Scientist: The target is a YqcC family protein from Anaerobiospirillum: MSKHHQHKKQHDRKAIAEHLQQLEDELHALELWGGSAKRPSDQVLAQLSPMGINEIEFHEWLEYVLVERFRELLEQELPLPDYMLVHTYAQEVYRGEWGKYRKLIGILQELDKLISIREAEQK
The starting design is a 67-residue minibinder: MSEDELSPEEEEFLVRVMRRSFDEAGKKGNIDYAVEAVFNMFYKLGPNKRFLELIREVAEEWKRENQ

Folding the sequences together gives this model.
């Protein structure tokens, strides 16, 4: 008797790591990457909402929360979330400046796609 | 900002994010997940009564427009 097909969609972890690096490189190109010297304290980071509205800048959330968290999950071989939608927020944060931030937003769109393996199923 | 109100600027920004998120998620049948993602983005607004009304209203309007 064959078992039910238990194969679930799996993350392309290599592509995710590559896009996290592209995100870091683009933040450097935009002169927004702060590095360890500008990192908010662990207390500040532990108390943030997922997006940290009014507490830190969006690019700081990208560096110190998103990139760090996903790199930790990748390094520890832990499960990744199966749904993410960050580029829509980025589009509104940088409204009116999309020419300057087009590449950053595009990288976030690809990350959202790579993370979001929970596809349109009728639930 | 009070727990029960939002400034006009905050409402406009939140509605724009919500509509972009629902447009993106609706193509994939994931609107409930997009509602969840918006809640997670703005969790400090979770007790805010106007925010709760807005997310419901915008999701319902989106569904009507896309039926």
């Amino acid at each position: 008797m064959s078992k039910h097909h238990q194969h679930k969609k799996q993350h392309d972890r290599k592509a995710i790591a590559e896009h996290l690096q592209q995100l870091e490189d683009e933040l450097h190109a935009l002169e927004l990457w702060g590095g360890s010297a500008k990192r908010p304290s662990d207390q500040v980071l532990a108390q943030l909402s997922p997006m940290g509205i009014n507490e830190i800048e969006f690019h700081e959330w990208l560096e110190y929360v998103l990139v760090e968290r996903f790199r930790e999950l990748l390094e520890q071989e832990l499960p990744l979330p199966d749904y993410m939608l960050v580029h829509t927020y980025a589009q509104e944060v940088y409204r009116g400046e999309w020419g300057k931030y087009r590449k950053l937003i595009g990288i976030l769109q690809e990350l959202d796609k790579l993370i979001s393996i929970r596809e349109a199923e009728q639930k | 900002m009070s727990e029960d109100e939002l400034s006009p600027e905050e409402e406009e920004f939140l509605v724009r994010v919500m509509r972009r998120s629902f447009d993106e998620a609706g193509k994939k049948g994931n609107i409930d997940y997009a509602v969840e993602a918006v809640f997670n983005m703005f969790y400090k607004l979770g007790p805010n009564k106007r925010f709760l009304e807005l997310i419901r209203e915008v999701a319902e309007e989106w569904k009507r427009e896309n039926q």
Where do they meet?

Colleague: Mostly along the target's stretch from Y83 to R95. The binder's first helix faces it with F13, R16, V17, R20, S21 and E24. The second helix adds Y33 and M41, and the following loop adds F42, Y43 and K44. Every structure and binding outcome here comes from computation rather than experiment.

Scientist: How does the R16Y variant bind compared with the start?

Colleague: It is predicted to bind more weakly. The binder's R16 forms a salt bridge with target E92, though it also sits near the positive R95. Tyrosine has no charge to sustain that bridge, a likely cost, and the variant's placement is uncertain.

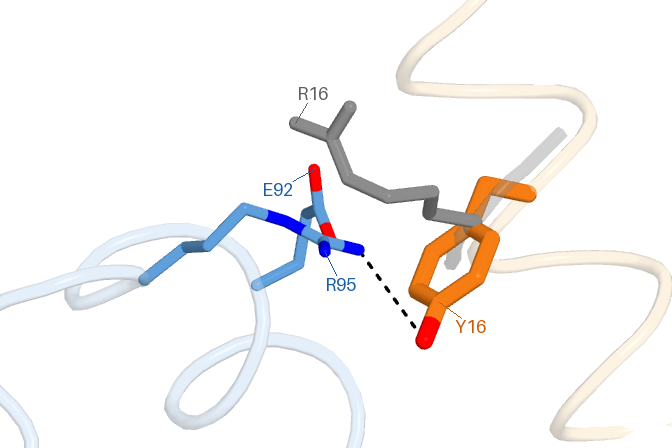
R16Y beside target E92 and R95, with the old side chain gray, the new one orange and target residues blue. Only one of the repeated predictions is pictured each time, with dashes for its possible hydrogen bonds; the description keeps to bonds found in a majority of the models.

Scientist: What's the binding outcome of R16K?

Colleague: A predicted reduction, with no reliable binding geometry. Lysine keeps the positive charge, so charge alone seems insufficient. Arginine's longer reach and broad guanidinium group may suit target E92 better.

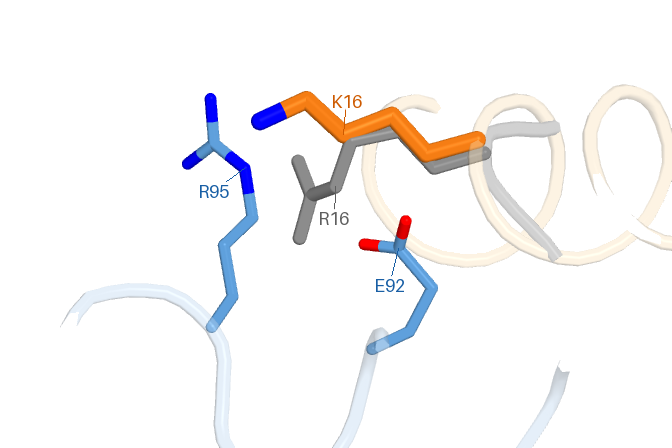
R16K laid onto the earlier pose, with target E92 and R95.

Scientist: Predict the consequence of F13R with K44Y for target engagement.

Colleague: Probably weaker engagement. The binder's F13 rests against target Y89, E92 and V93, while its K44 touches target E55. A charge may fit poorly where the phenyl ring sits, but the new contacts are unclear and either replacement could be responsible.

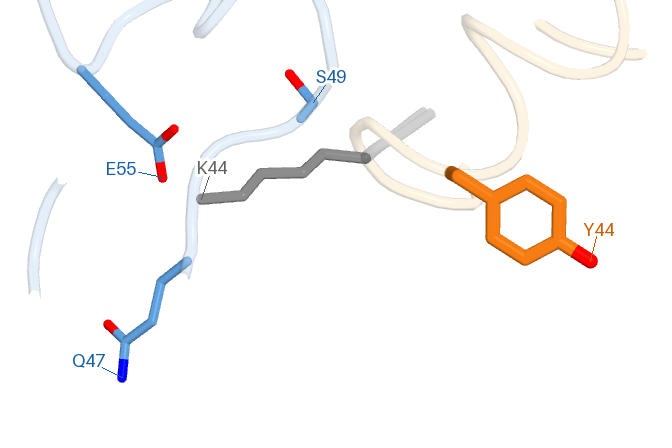
K44Y laid onto the earlier pose, with target Q47, S49 and E55.

Scientist: Does binding hold with S21L and N40Y?

Colleague: No, it is expected to weaken, and no clear arrangement emerges. Leucine cannot make serine's hydrogen bond to target T88. N40, on the binder's second helix, only grazes target P50 and M51. I suspect the lost hydroxyl, though the added tyrosine could also matter.

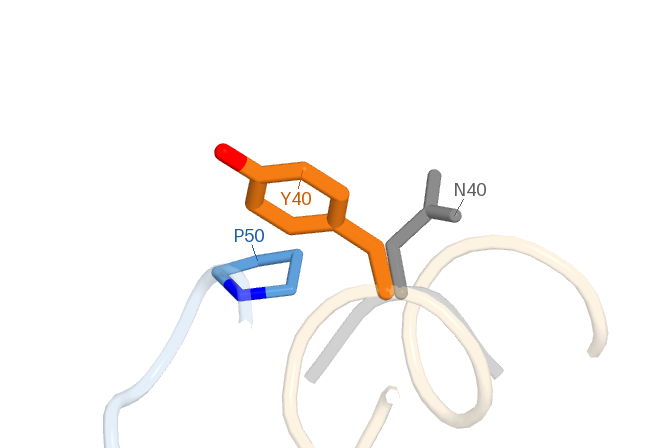
N40Y superimposed on the earlier pose, with target P50.

Scientist: How does the F13D variant compare with the start?

Colleague: Its predicted binding is weaker. Its position is unresolved, but aspartate removes the ring that meets target Y89 and V93 and would bring negative charge near E92, both plausible penalties.

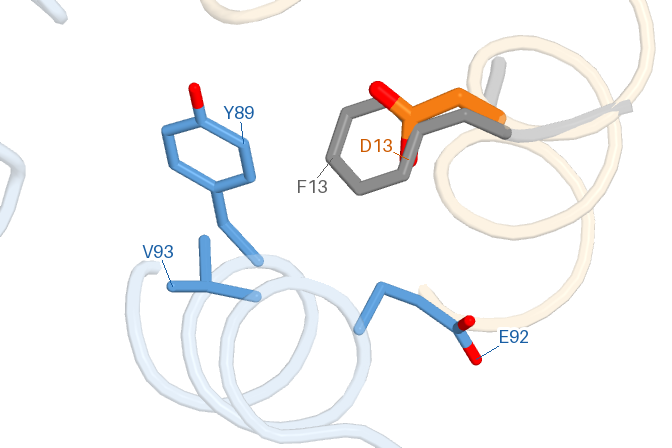
F13D superimposed on the earlier pose, with target Y89, E92 and V93.

Scientist: What's the outcome of S21I?

Colleague: A reduction in computed binding, without a trustworthy pose. Isoleucine adds bulk and offers no hydroxyl to target T88, which suggests this spot prefers a small hydrogen-bonding side chain.

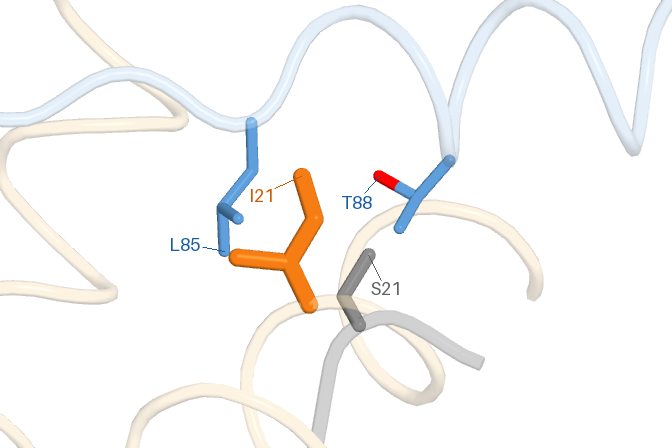
S21I with target L85 and T88.

Scientist: What do you predict for R16V with F42M?

Colleague: Probably weaker engagement. Valine gives up the salt bridge to target E92, and methionine replaces a ring lying against target Y89. The variant cannot be placed reliably, and the two effects cannot be separated.

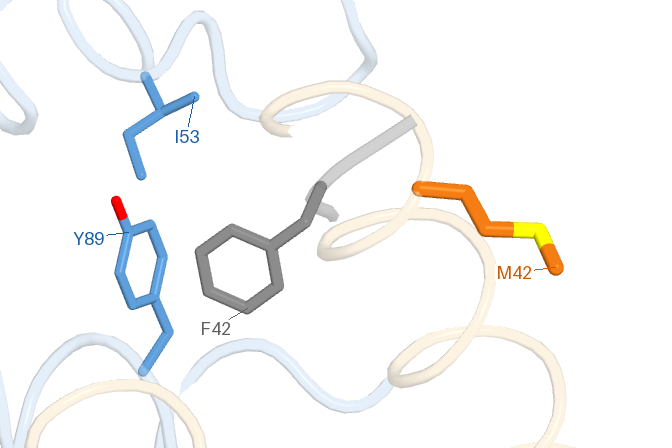
F42M laid onto the earlier pose, with target I53 and Y89.

Scientist: Does binding survive S21L with Y33A intact?

Colleague: No, it is predicted to weaken. The hydroxyl facing target T88 goes again, along with the binder's ring against target Y83 and R118. Either loss could contribute, and how this variant would sit is unclear.

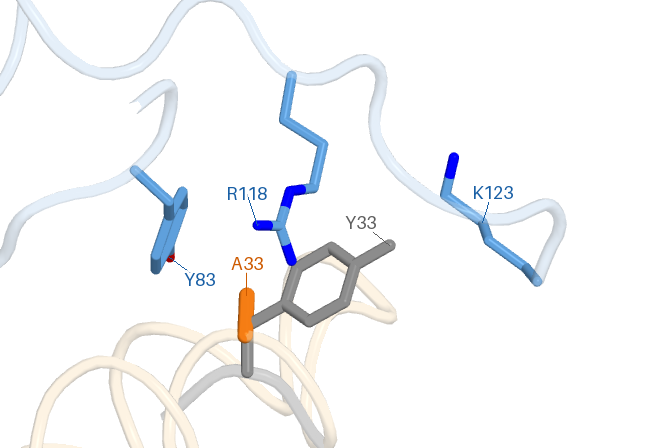
Y33A with target Y83, R118 and K123.

Scientist: Describe how the variant with N30I and N40M binds.

Colleague: About as well as the start, by prediction. The binder's loop residue N30 just brushes target E119, whereas isoleucine settles against target Y83. Methionine at 40 finds no steady partner. The new contact brings no evident net gain, so the start remains the current lead.

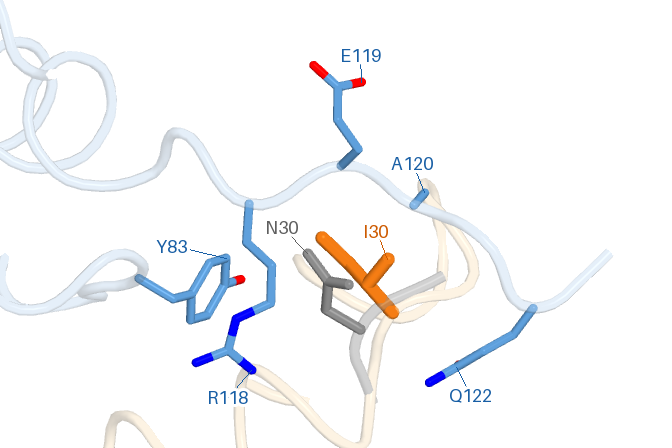
N30I with target Y83, R118, E119, A120 and Q122.

Scientist: What's the binding outcome of S21T?

Colleague: A predicted improvement, making this the current lead. Threonine keeps the hydrogen bond to target T88 and adds packing against L85. Isoleucine is also branched but lacks the hydroxyl, so a hydroxyl plus one methyl seems to be the useful combination. The binder shifts too: its E24 reaches target T88, its K44 meets target Q47, and its R20 nears the like-charged target R95.

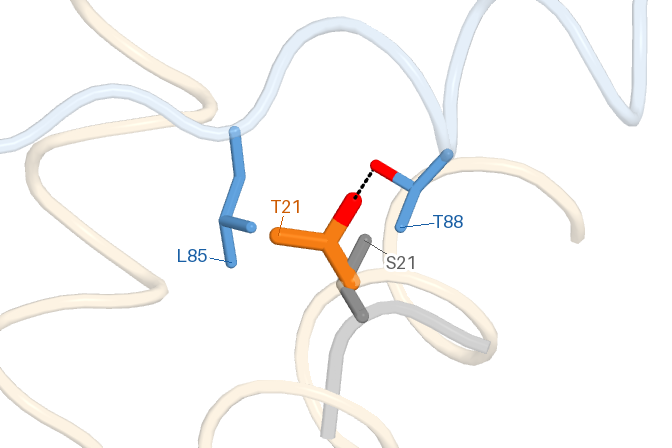
S21T with target L85 and T88.

Scientist: Predict the consequence of adding I31L and K44A.

Colleague: Probably stronger engagement, and both carry forward. Position 31, on the binder's second helix, has no steady target contact before or after, and alanine at 44 touches target Q47 and L48 as lysine does. The contacts don't explain this gain.

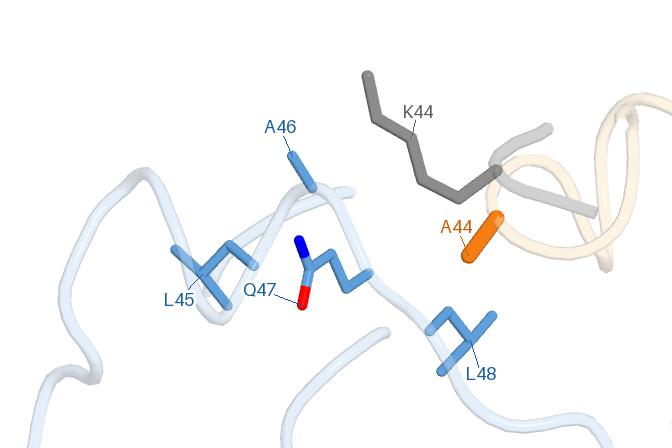
K44A with target L45, A46, Q47 and L48.

Scientist: Does binding hold with E10D and F42V?

Colleague: No, predicted binding falls sharply, with no dependable pose. In the current lead, E10 on the first helix touches target P50, and F42 lies against target P50 and Y89. Both replacements are shorter and may no longer reach.

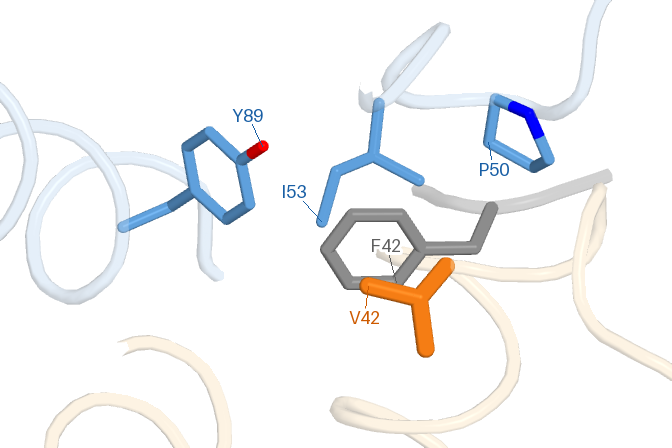
F42V with target P50, I53 and Y89.

Scientist: How does the E24G variant compare with the current lead?

Colleague: It is expected to bind far more weakly, and its placement is doubtful. The binder's E24 lies across target L85, H87 and T88. Glycine removes that side chain and may also loosen the helix.

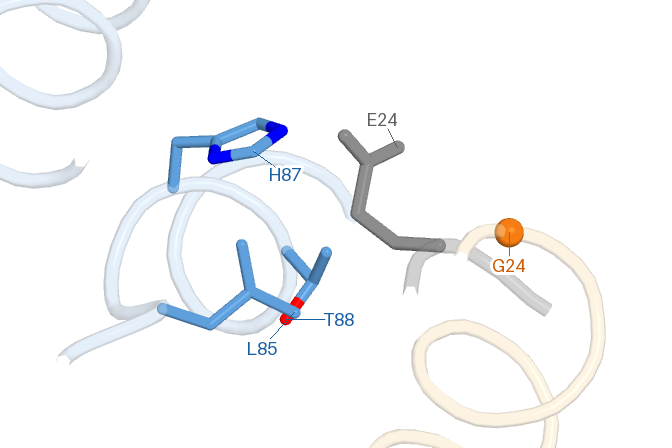
E24G with target L85, H87 and T88.

Scientist: What's the outcome of R16L?

Colleague: A large predicted reduction. Leucine still touches target E92, but the salt bridge is gone, and removing the like charge near R95 apparently doesn't compensate. The binder's N30 and A44 also lose contact with target A120 and Q47, respectively.

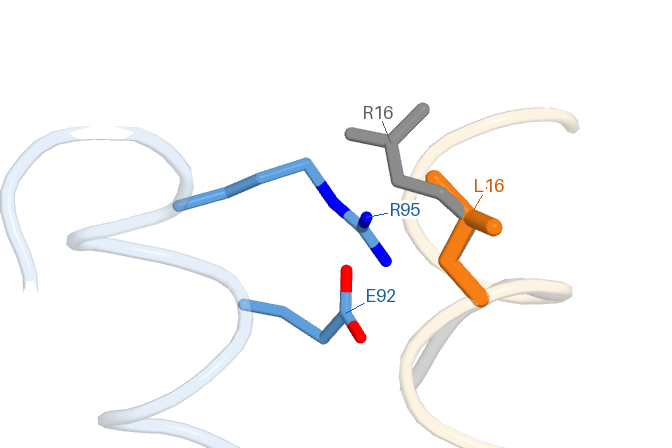
R16L with target E92 and R95.

Scientist: What do you predict for D32E with A34G?

Colleague: Probably much stronger engagement, and this becomes the current lead. Both sit on the binder's second helix. Residue 32 stays against target E121 despite their like charges, but binder L31, E32 and Y33 now make backbone hydrogen bonds to it. The binder's R16 also gains contact with target R95, while position 34 only skims target Y83 either way. A local adjustment may allow the new bonds, though neither replacement can take sole credit.

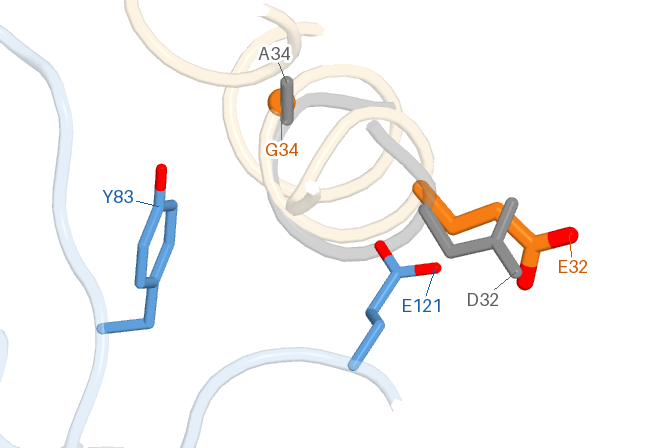
D32E and A34G with target Y83 and E121.

Scientist: Does binding survive Y33K intact?

Colleague: No, it is predicted to weaken greatly. The binder's Y33 nestles among target Y83, R118, A120 and E121 and hydrogen-bonds to the backbone of E119. Lysine keeps only the Y83 packing and brings positive charge near R118. Binder residues 30 through 33 lose their hydrogen bonds to target E121, suggesting the tyrosine helps hold that segment in place.

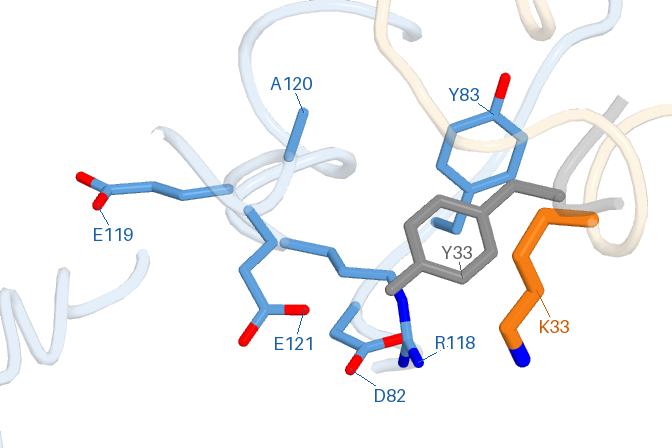
Y33K with target D82, Y83, R118, E119, A120 and E121.

Scientist: Describe how the variant with T21E and Y33L binds.

Colleague: Far more weakly than the current lead, by prediction, with no settled geometry. Glutamate may be too long for threonine's place by target L85 and T88, and leucine lacks the ring and hydroxyl that tyrosine offers around target Y83 and E119.

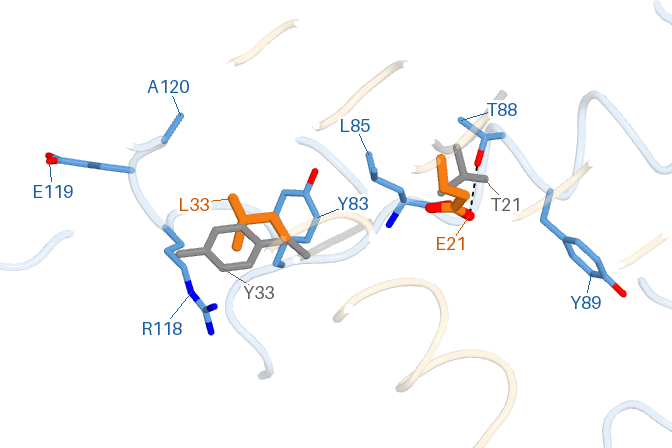
Y33L and T21E with target Y83, L85, T88, Y89, R118, E119 and A120.

Scientist: What's the binding outcome of F13L with Y33D?

Colleague: A predicted reduction. Leucine touches target M51 and E92 but leaves Y89 and V93. Aspartate gains a salt bridge to target R118 but loses the hydrogen bonds to E119 and E121. Binder N30 and L31 also lose their bonds to target E121, and binder E24 parts from target T88. The new bridge apparently cannot cover those losses.

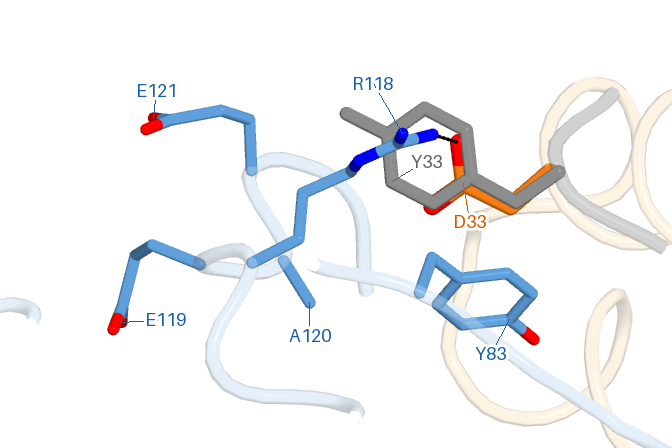
Y33D with target Y83, R118, E119, A120 and E121.

Scientist: Which design ranks highest overall?

Colleague: The one carrying S21T, I31L, D32E, A34G and K44A, with a confidently modelled interface and far better predicted binding than the start: MSEDELSPEEEEFLVRVMRRTFDEAGKKGNLEYGVEAVFNMFYALGPNKRFLELIREVAEEWKRENQ

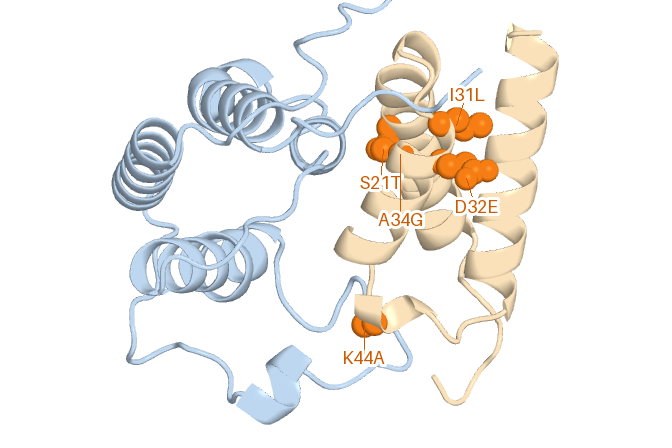
The final complex, target pale blue and binder pale orange, with side chains that differ from the start as orange spheres.

Scientist: So what does this target want from a binder?

Colleague: On the binder's first helix, the predictions favor phenylalanine at 13 against target Y89 and V93, arginine at 16 paired with target E92, threonine at 21 for target L85 and T88, and glutamate at 24 beside target H87. On the second, they favor tyrosine at 33 against target Y83 and R118, with nearby backbone bonding to E121. Binder V17, R20, M41 and F42 add contacts around target Y89 and E92, though none is varied alone. The predictions argue against replacing the arginine at 16, even with lysine, putting charge at 13 or 33, placing large side chains at 21, or cutting 24 down to glycine.